The binder covers a patch of beta strands, neighboring loops and a short stretch of helix on a YhcH/YjgK/YiaL family protein from Methylotenera. The patch mixes charged and polar side chains with hydrophobic ones. All structures and binding outcomes described here are computed predictions, not measurements.

The target sequence is: MIIDTIDNIQRYAAMHALFPHVFEYIKTTDLLALPNGKHAILNDDIFVLIQRGIGQTKAESKLECHRKYIDIQLVLNGTDEMGWNPLADCQQAIDTFNTANDVHFFEDAPLNWLATPTNKFCIFFPEDAHSGMVSEHHLHKAVFKIAVNPTNQP

The starting binder, a nanobody, is: QVKLEESGGGSVQAGGSLRLSCAASGHTSRYNKIGWFRQVPGKEREGVARILLRKDVTWYADSVRDRFTISQDNAKNTVYLQMNSLKLEDTAIYYCTLFEPYHDGWIPEGAVWGQGTQVTVSS

Residues are numbered sequentially along each chain, not by an antibody scheme. At the start, the binder's CDR2 loop gathers R50, L52 and V57 around the target's helical E60, while its K55 pairs with target E107. In CDR3, P101 and H103 lie against target F105, and Y102 hydrogen-bonds to target Q51. Binder D104 hydrogen-bonds to target H66 and Q73 and forms a salt bridge with K145, although the target's acidic E64 and D71 are close by.

Round 1 makes N32D+P101L+W106Y, and predicted binding is improved. In CDR3, L101 rests on target F105 as the proline did, and Y106 grazes target Q51 as the tryptophan did. D32 stays at the margin in CDR1, while D104 gains a hydrogen bond to target H130. These small changes do not single out a cause. The variant becomes the working design.

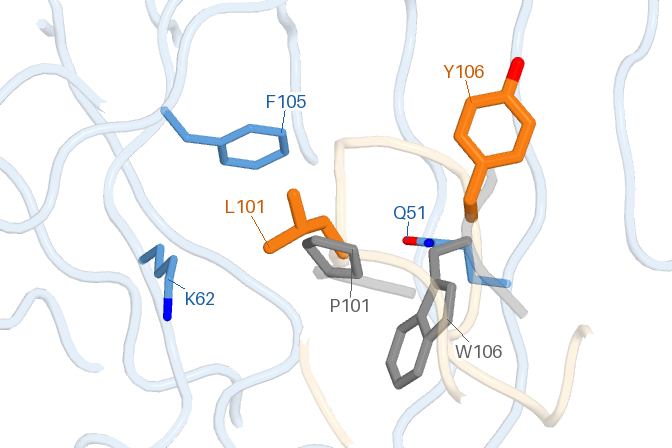
P101L+W106Y near target Q51, K62 and F105, with old side chains in gray, new ones in orange and target residues in blue. Only one of the repeated predictions is pictured each time, with dashes for its possible hydrogen bonds; the description keeps to bonds found in a majority of the models.

In round 2, D32T+K33H+I107N is predicted to be severely damaging. Binder K33, in CDR1, hydrogen-bonds to target Q56, whereas the shorter histidine bonds to E60. T32 has no lasting contact, and N107 in CDR3 meets target N101. Binder L101 also leaves target F105 for Q56, so lost hydrophobic contact may be part of the cost. The edits are discarded.

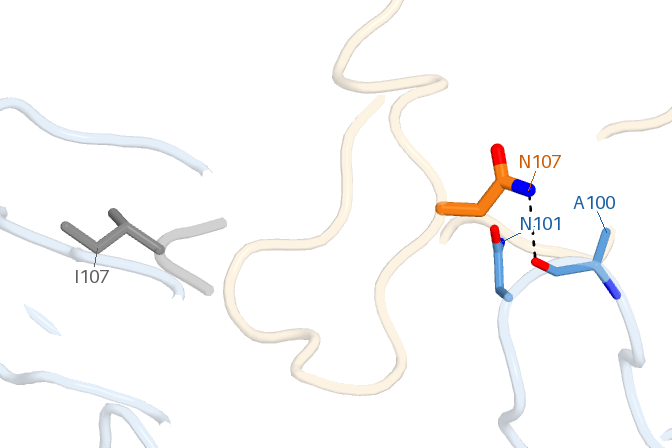
I107N near target A100 and N101, with the old binder laid onto the new pose.

Round 3 tries L101F+Y102P+I107N, which is computed to be favorable. Where leucine reached only target F105, F101 also lies against K62 and I94, suggesting that a broad ring fills this site better. P102 trades the tyrosine's contacts with target Q51, G132 and M133 for one with Q56, and N107 sits clear of the target. Meanwhile, binder Y106 settles on target M133 and binder D32 forms a salt bridge with target K62. All three edits enter the working design.

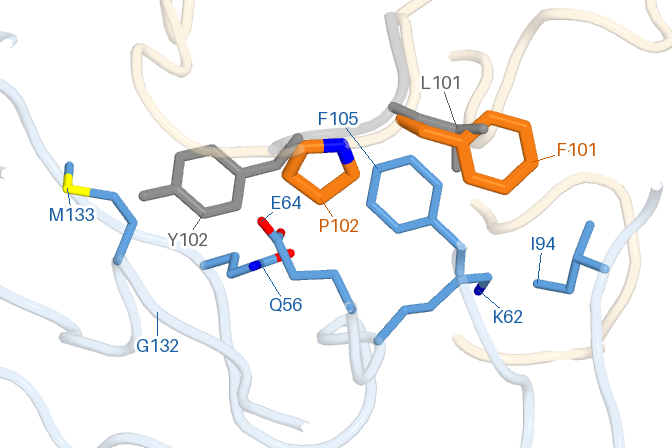
Y102P+L101F among target Q56, K62, I94, F105 and M133.

With D104N+G105N+Y106H in round 4, predicted affinity is much lower. Asparagine is about the size of aspartate but uncharged, and N104 holds none of the old links to target H66, Q73 and K145. H106 loses target M133, N105 bonds to target Q56, and the binder shifts. The missing charge is a plausible cause, though the neighboring edits may contribute. The working design stands.

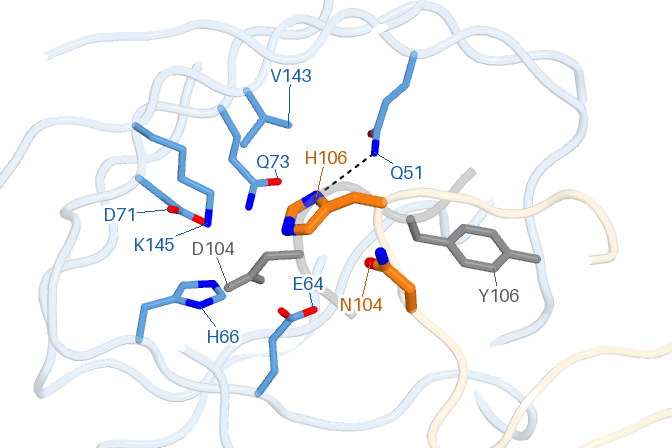
D104N+Y106H near target Q51, H66, Q73 and K145, with the old binder overlaid on the new pose.

The round 5 variant, V57Y+D104L+G105N, is predicted to bind far worse. Leucine cannot replace the aspartate's polar bonds, and L104 lies against target N101 instead. N105 loses the glycine's light touch on target L49 and Q51. Y57 keeps the valine's contacts with target A59 and E60 and adds a hydrogen bond to T57, which evidently does not compensate. None of the edits is kept.

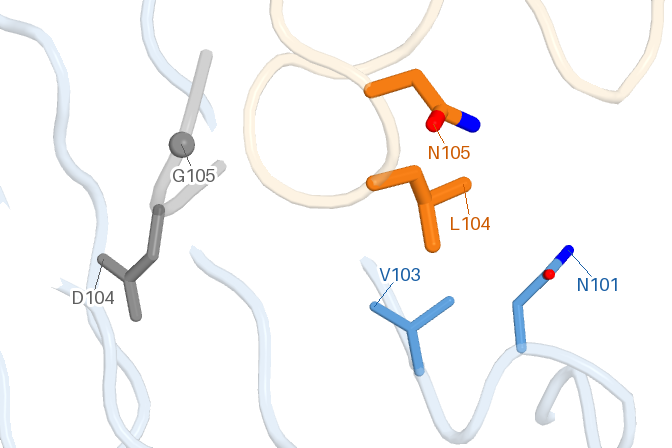
D104L+G105N beside target N101 and V103, with the old binder superimposed on the new pose.

Round 6 introduces K33H+P102S+P108E, and predicted binding is reduced. H33 hydrogen-bonds to target E60 but lacks the lysine's salt bridge there and its bond to Q56. S102 also lets go of target Q56, and E108 in CDR3 finds no partner. Binder F101 slips off target K62 and I94. A looser hold around these residues may explain the result, and the working design is retained.

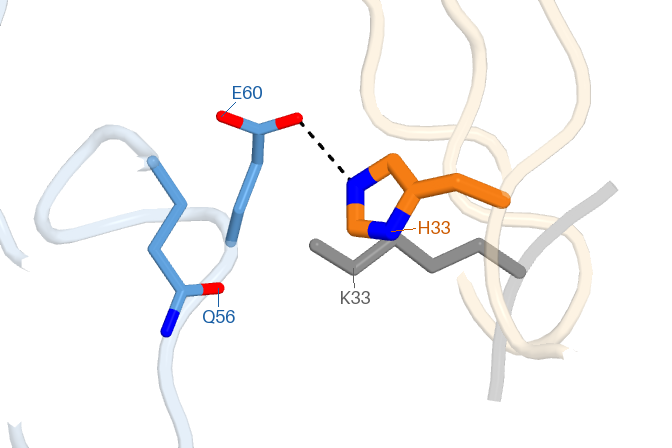
K33H beside target Q56 and E60.

In round 7, P102W+H103G+P108E is predicted to be advantageous. W102 extends the proline's contact with target Q56 to G55, where the absence of a side chain can let a flat ring approach the backbone. G103 gives up close contact with target F105, and E108 only brushes target I54. The wider coverage by tryptophan may outweigh the losses, which include the salt bridge from binder K33 to target E60, but its effect is not isolated. This becomes the working design.

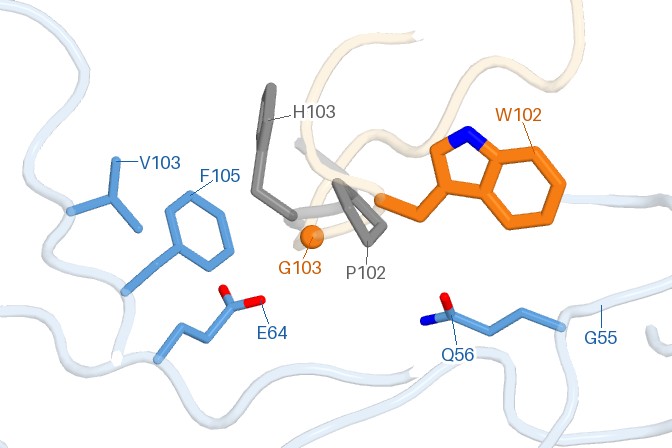
P102W+H103G near target G55, Q56, E64 and F105.

Round 8 combines K33H+F101L+A111W and is computed to be unfavorable. L101 leaves the site formed by target K62, I94 and F105 for I54, which the new CDR3 residue W111 also meets. H33 again lacks the bond to target Q56. Contact gained at I54 seems a poor exchange for these losses, and the edits are dropped.

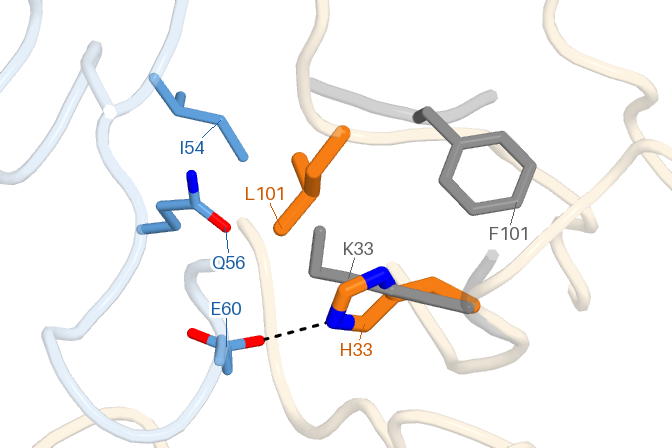
F101L+K33H near target I54, Q56 and E60, with the old binder laid onto the new pose.

For K33H+I34M+F101L in round 9, predicted binding is sharply reduced. H33 bonds to target E60 in place of Q56, and the binder changes position. L101 makes a backbone hydrogen bond with target K62 but abandons I94 and F105. Binder position 34, in CDR1, is off the interface with either side chain, so any effect there is probably indirect. The working design stays as it is.

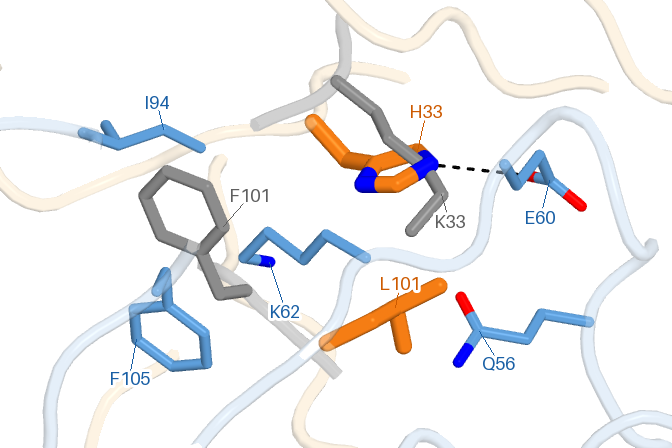
F101L+K33H among target Q56, E60, K62, I94 and F105.

Round 10 tests I34M+F101L+W102G, and predicted affinity is far lower. L101 retains target K62 and F105 but not I94, G102 cannot cover target G55 and Q56, and M34 remains out of contact. As the binder shifts, its D104 loses target H66 and V143, suggesting that the two rings help to position the rest of CDR3. The variant is set aside.

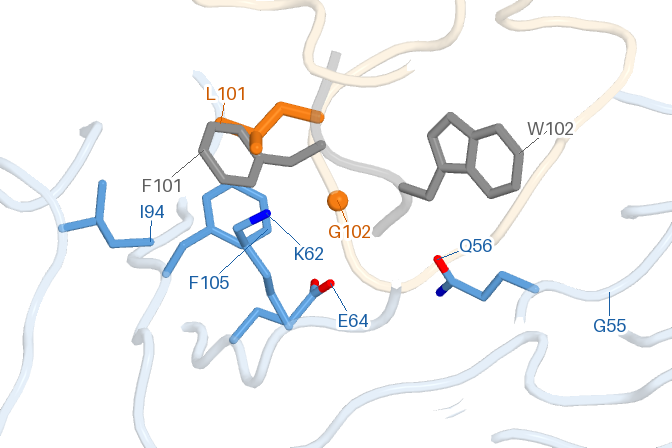
W102G+F101L near target G55, Q56, K62, I94 and F105.

In round 11, K33H+F101L+W102G is computed to be strongly unfavorable. L101 moves from its hydrophobic site to target Q56, which G102 only skims and to which H33 makes no hydrogen bond. Both aromatic contacts are therefore gone along with the lysine's bond, a likely source of the large penalty. Nothing is carried forward.

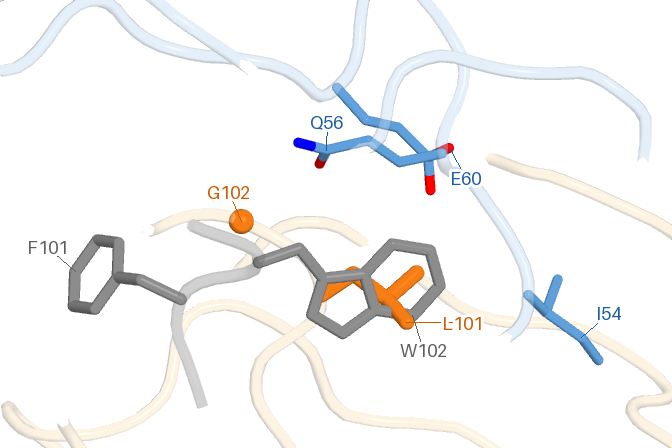
F101L+W102G near target I54, Q56 and E60, with the old binder overlaid on the new pose.

Round 12 makes D32K+D104W+G105V, which is predicted to be highly damaging. Reversing the charge at binder position 32 removes the salt bridge to target K62. W104, presumably too bulky and nonpolar for the aspartate's site, lies instead along target Q51, R52, G53 and M133, and V105 makes only glancing contacts. The binder is displaced, and its F101 loses target I94 and F105. The edits are rejected.

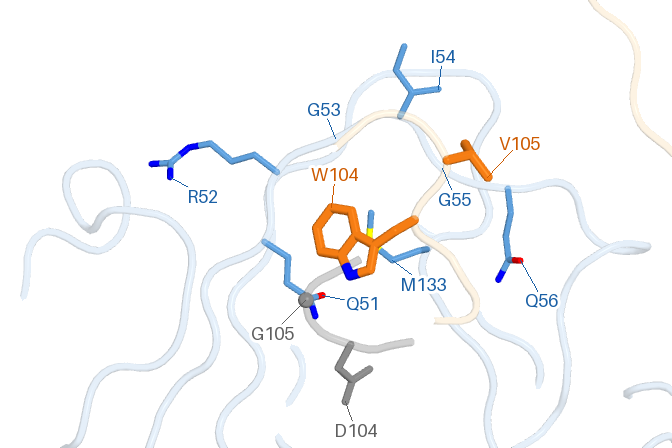
D104W+G105V near target Q51, R52, G53 and M133, with the old binder superimposed on the new pose.

Carrying T28I+R54G+W102S, the round 13 variant is predicted to bind much worse. Position 28 in CDR1 is outside the interface before and after, and G54 in CDR2 loses only the arginine's faint contacts with target I94 and E107. The clearest change is that S102 no longer covers target G55 and Q56, which makes the missing tryptophan the likeliest cause. The working design is unaltered.

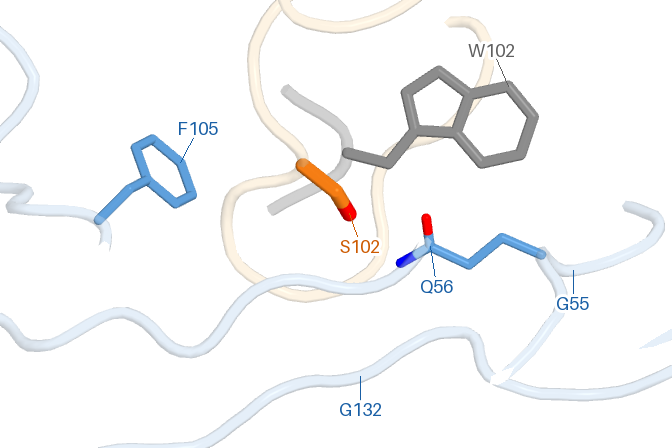
W102S near target G55, Q56, F105 and G132.

In round 14, K33N+R50K+F101L leaves predicted binding greatly reduced. In the working design, K33 and R50 both engage target E60, and F101 spans target K62, I94 and F105. The variant cannot be placed reliably on the target, so its contacts offer no explanation, and it is not kept.

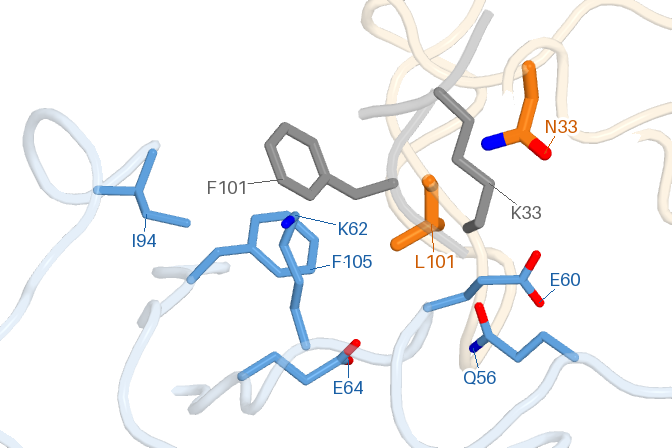
F101L+K33N with target Q56, E60, K62, I94 and F105.

Round 15 brings D32W+V57R+W102A, and predicted affinity is again much lower. The edits remove the acid that pairs with target K62, the valine beside target A59 and E60, and the ring over target G55 and Q56. The modelled complex is too uncertain to show what the replacements do. The working design remains in place.

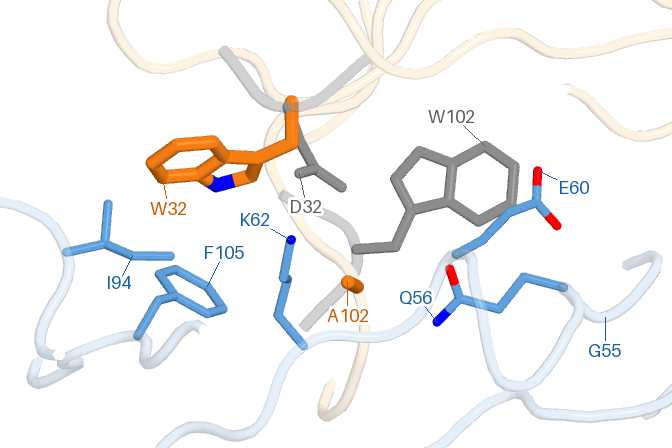
W102A+D32W with target G55, Q56, E60 and K62.

The round 16 combination, V57E+F101L+G105L, is computed to be very unfavorable. E57 loses the valine's contact with target E60, perhaps through repulsion between the acids. Of the phenylalanine's partners, L101 keeps only target F105. L105 presses against target L49 and N101, but a side chain here may restrict a loop shape that glycine allows. These edits are discarded.

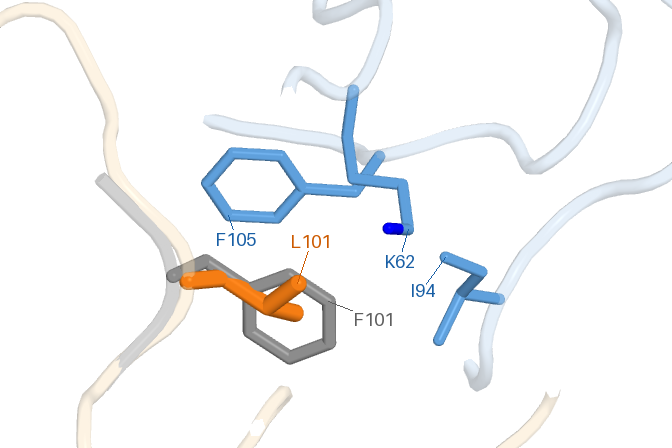
F101L beside target K62, I94 and F105.

Round 17 applies R50W+G105D+E108T, and the variant is predicted to bind far worse. W50 loses the arginine's salt bridge to target E60, while D105 meets target L49 and T108 meets target N101. The binder moves, separating its K33 from target Q56 and E60 and its K55 from target E107. The breakup of this polar network probably outweighs the new contacts, and the edits are not adopted.

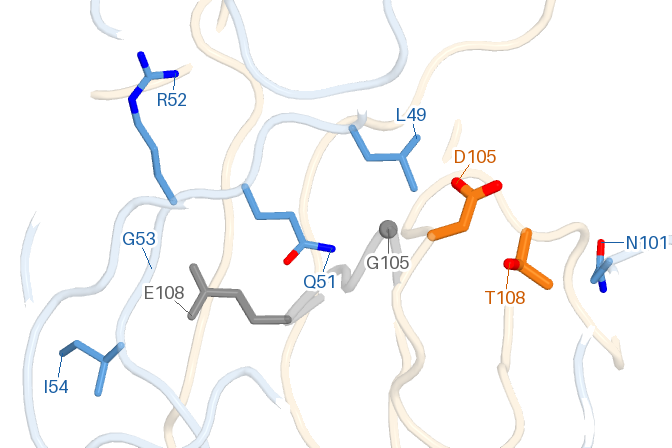
G105D+E108T near target L49, Q51, I54 and N101, with the old binder laid onto the new pose.

The best design overall is the working design from round 7, which is predicted to bind far better than the starting nanobody and has a confidently modelled interface. Relative to the start, it carries N32D+P101F+Y102W+H103G+W106Y+I107N+P108E.

Its sequence is: QVKLEESGGGSVQAGGSLRLSCAASGHTSRYDKIGWFRQVPGKEREGVARILLRKDVTWYADSVRDRFTISQDNAKNTVYLQMNSLKLEDTAIYYCTLFEFWGDGYNEEGAVWGQGTQVTVSS

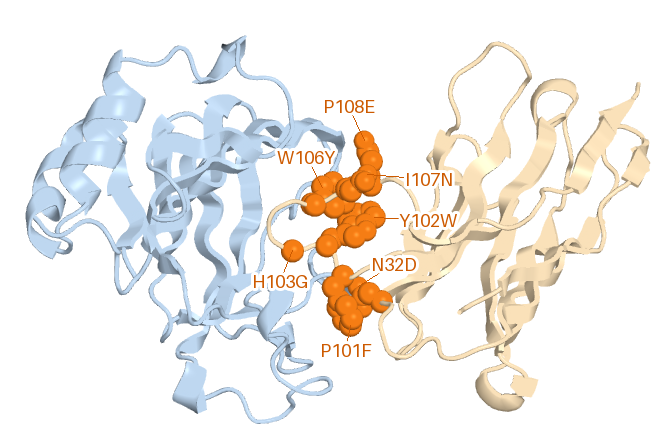
The whole final complex, with the target in pale blue, the binder in pale orange and the side chains that differ from the start as orange spheres.

Against this target, the predictions favor a CDR3 that combines aromatic contacts with an acidic anchor. Binder F101 spans target K62, I94 and F105, binder W102 covers target G55 and Q56, and binder Y106 rests on target M133 while bonding to the backbone of I54. Aspartate at binder position 104 suits target H66, Q73 and K145 despite the nearby acids, and glycine is favored next to it at 105. In the other loops, the predictions favor complementary polar groups: D32 for target K62, K33 for target Q56 and E60, R50 for target E60 and K55 for target E107. Binder L52 and V57 add nonpolar contact with the helix.

Because the edits come in groups, each preference is an inference. Even so, the predictions argue against trading binder F101 for leucine, putting glycine, alanine or serine at 102, replacing D104, adding a side chain at 105, or exchanging D32, K33 or R50. New contacts around target I54 or N101 are not predicted to make up for losing these central ones.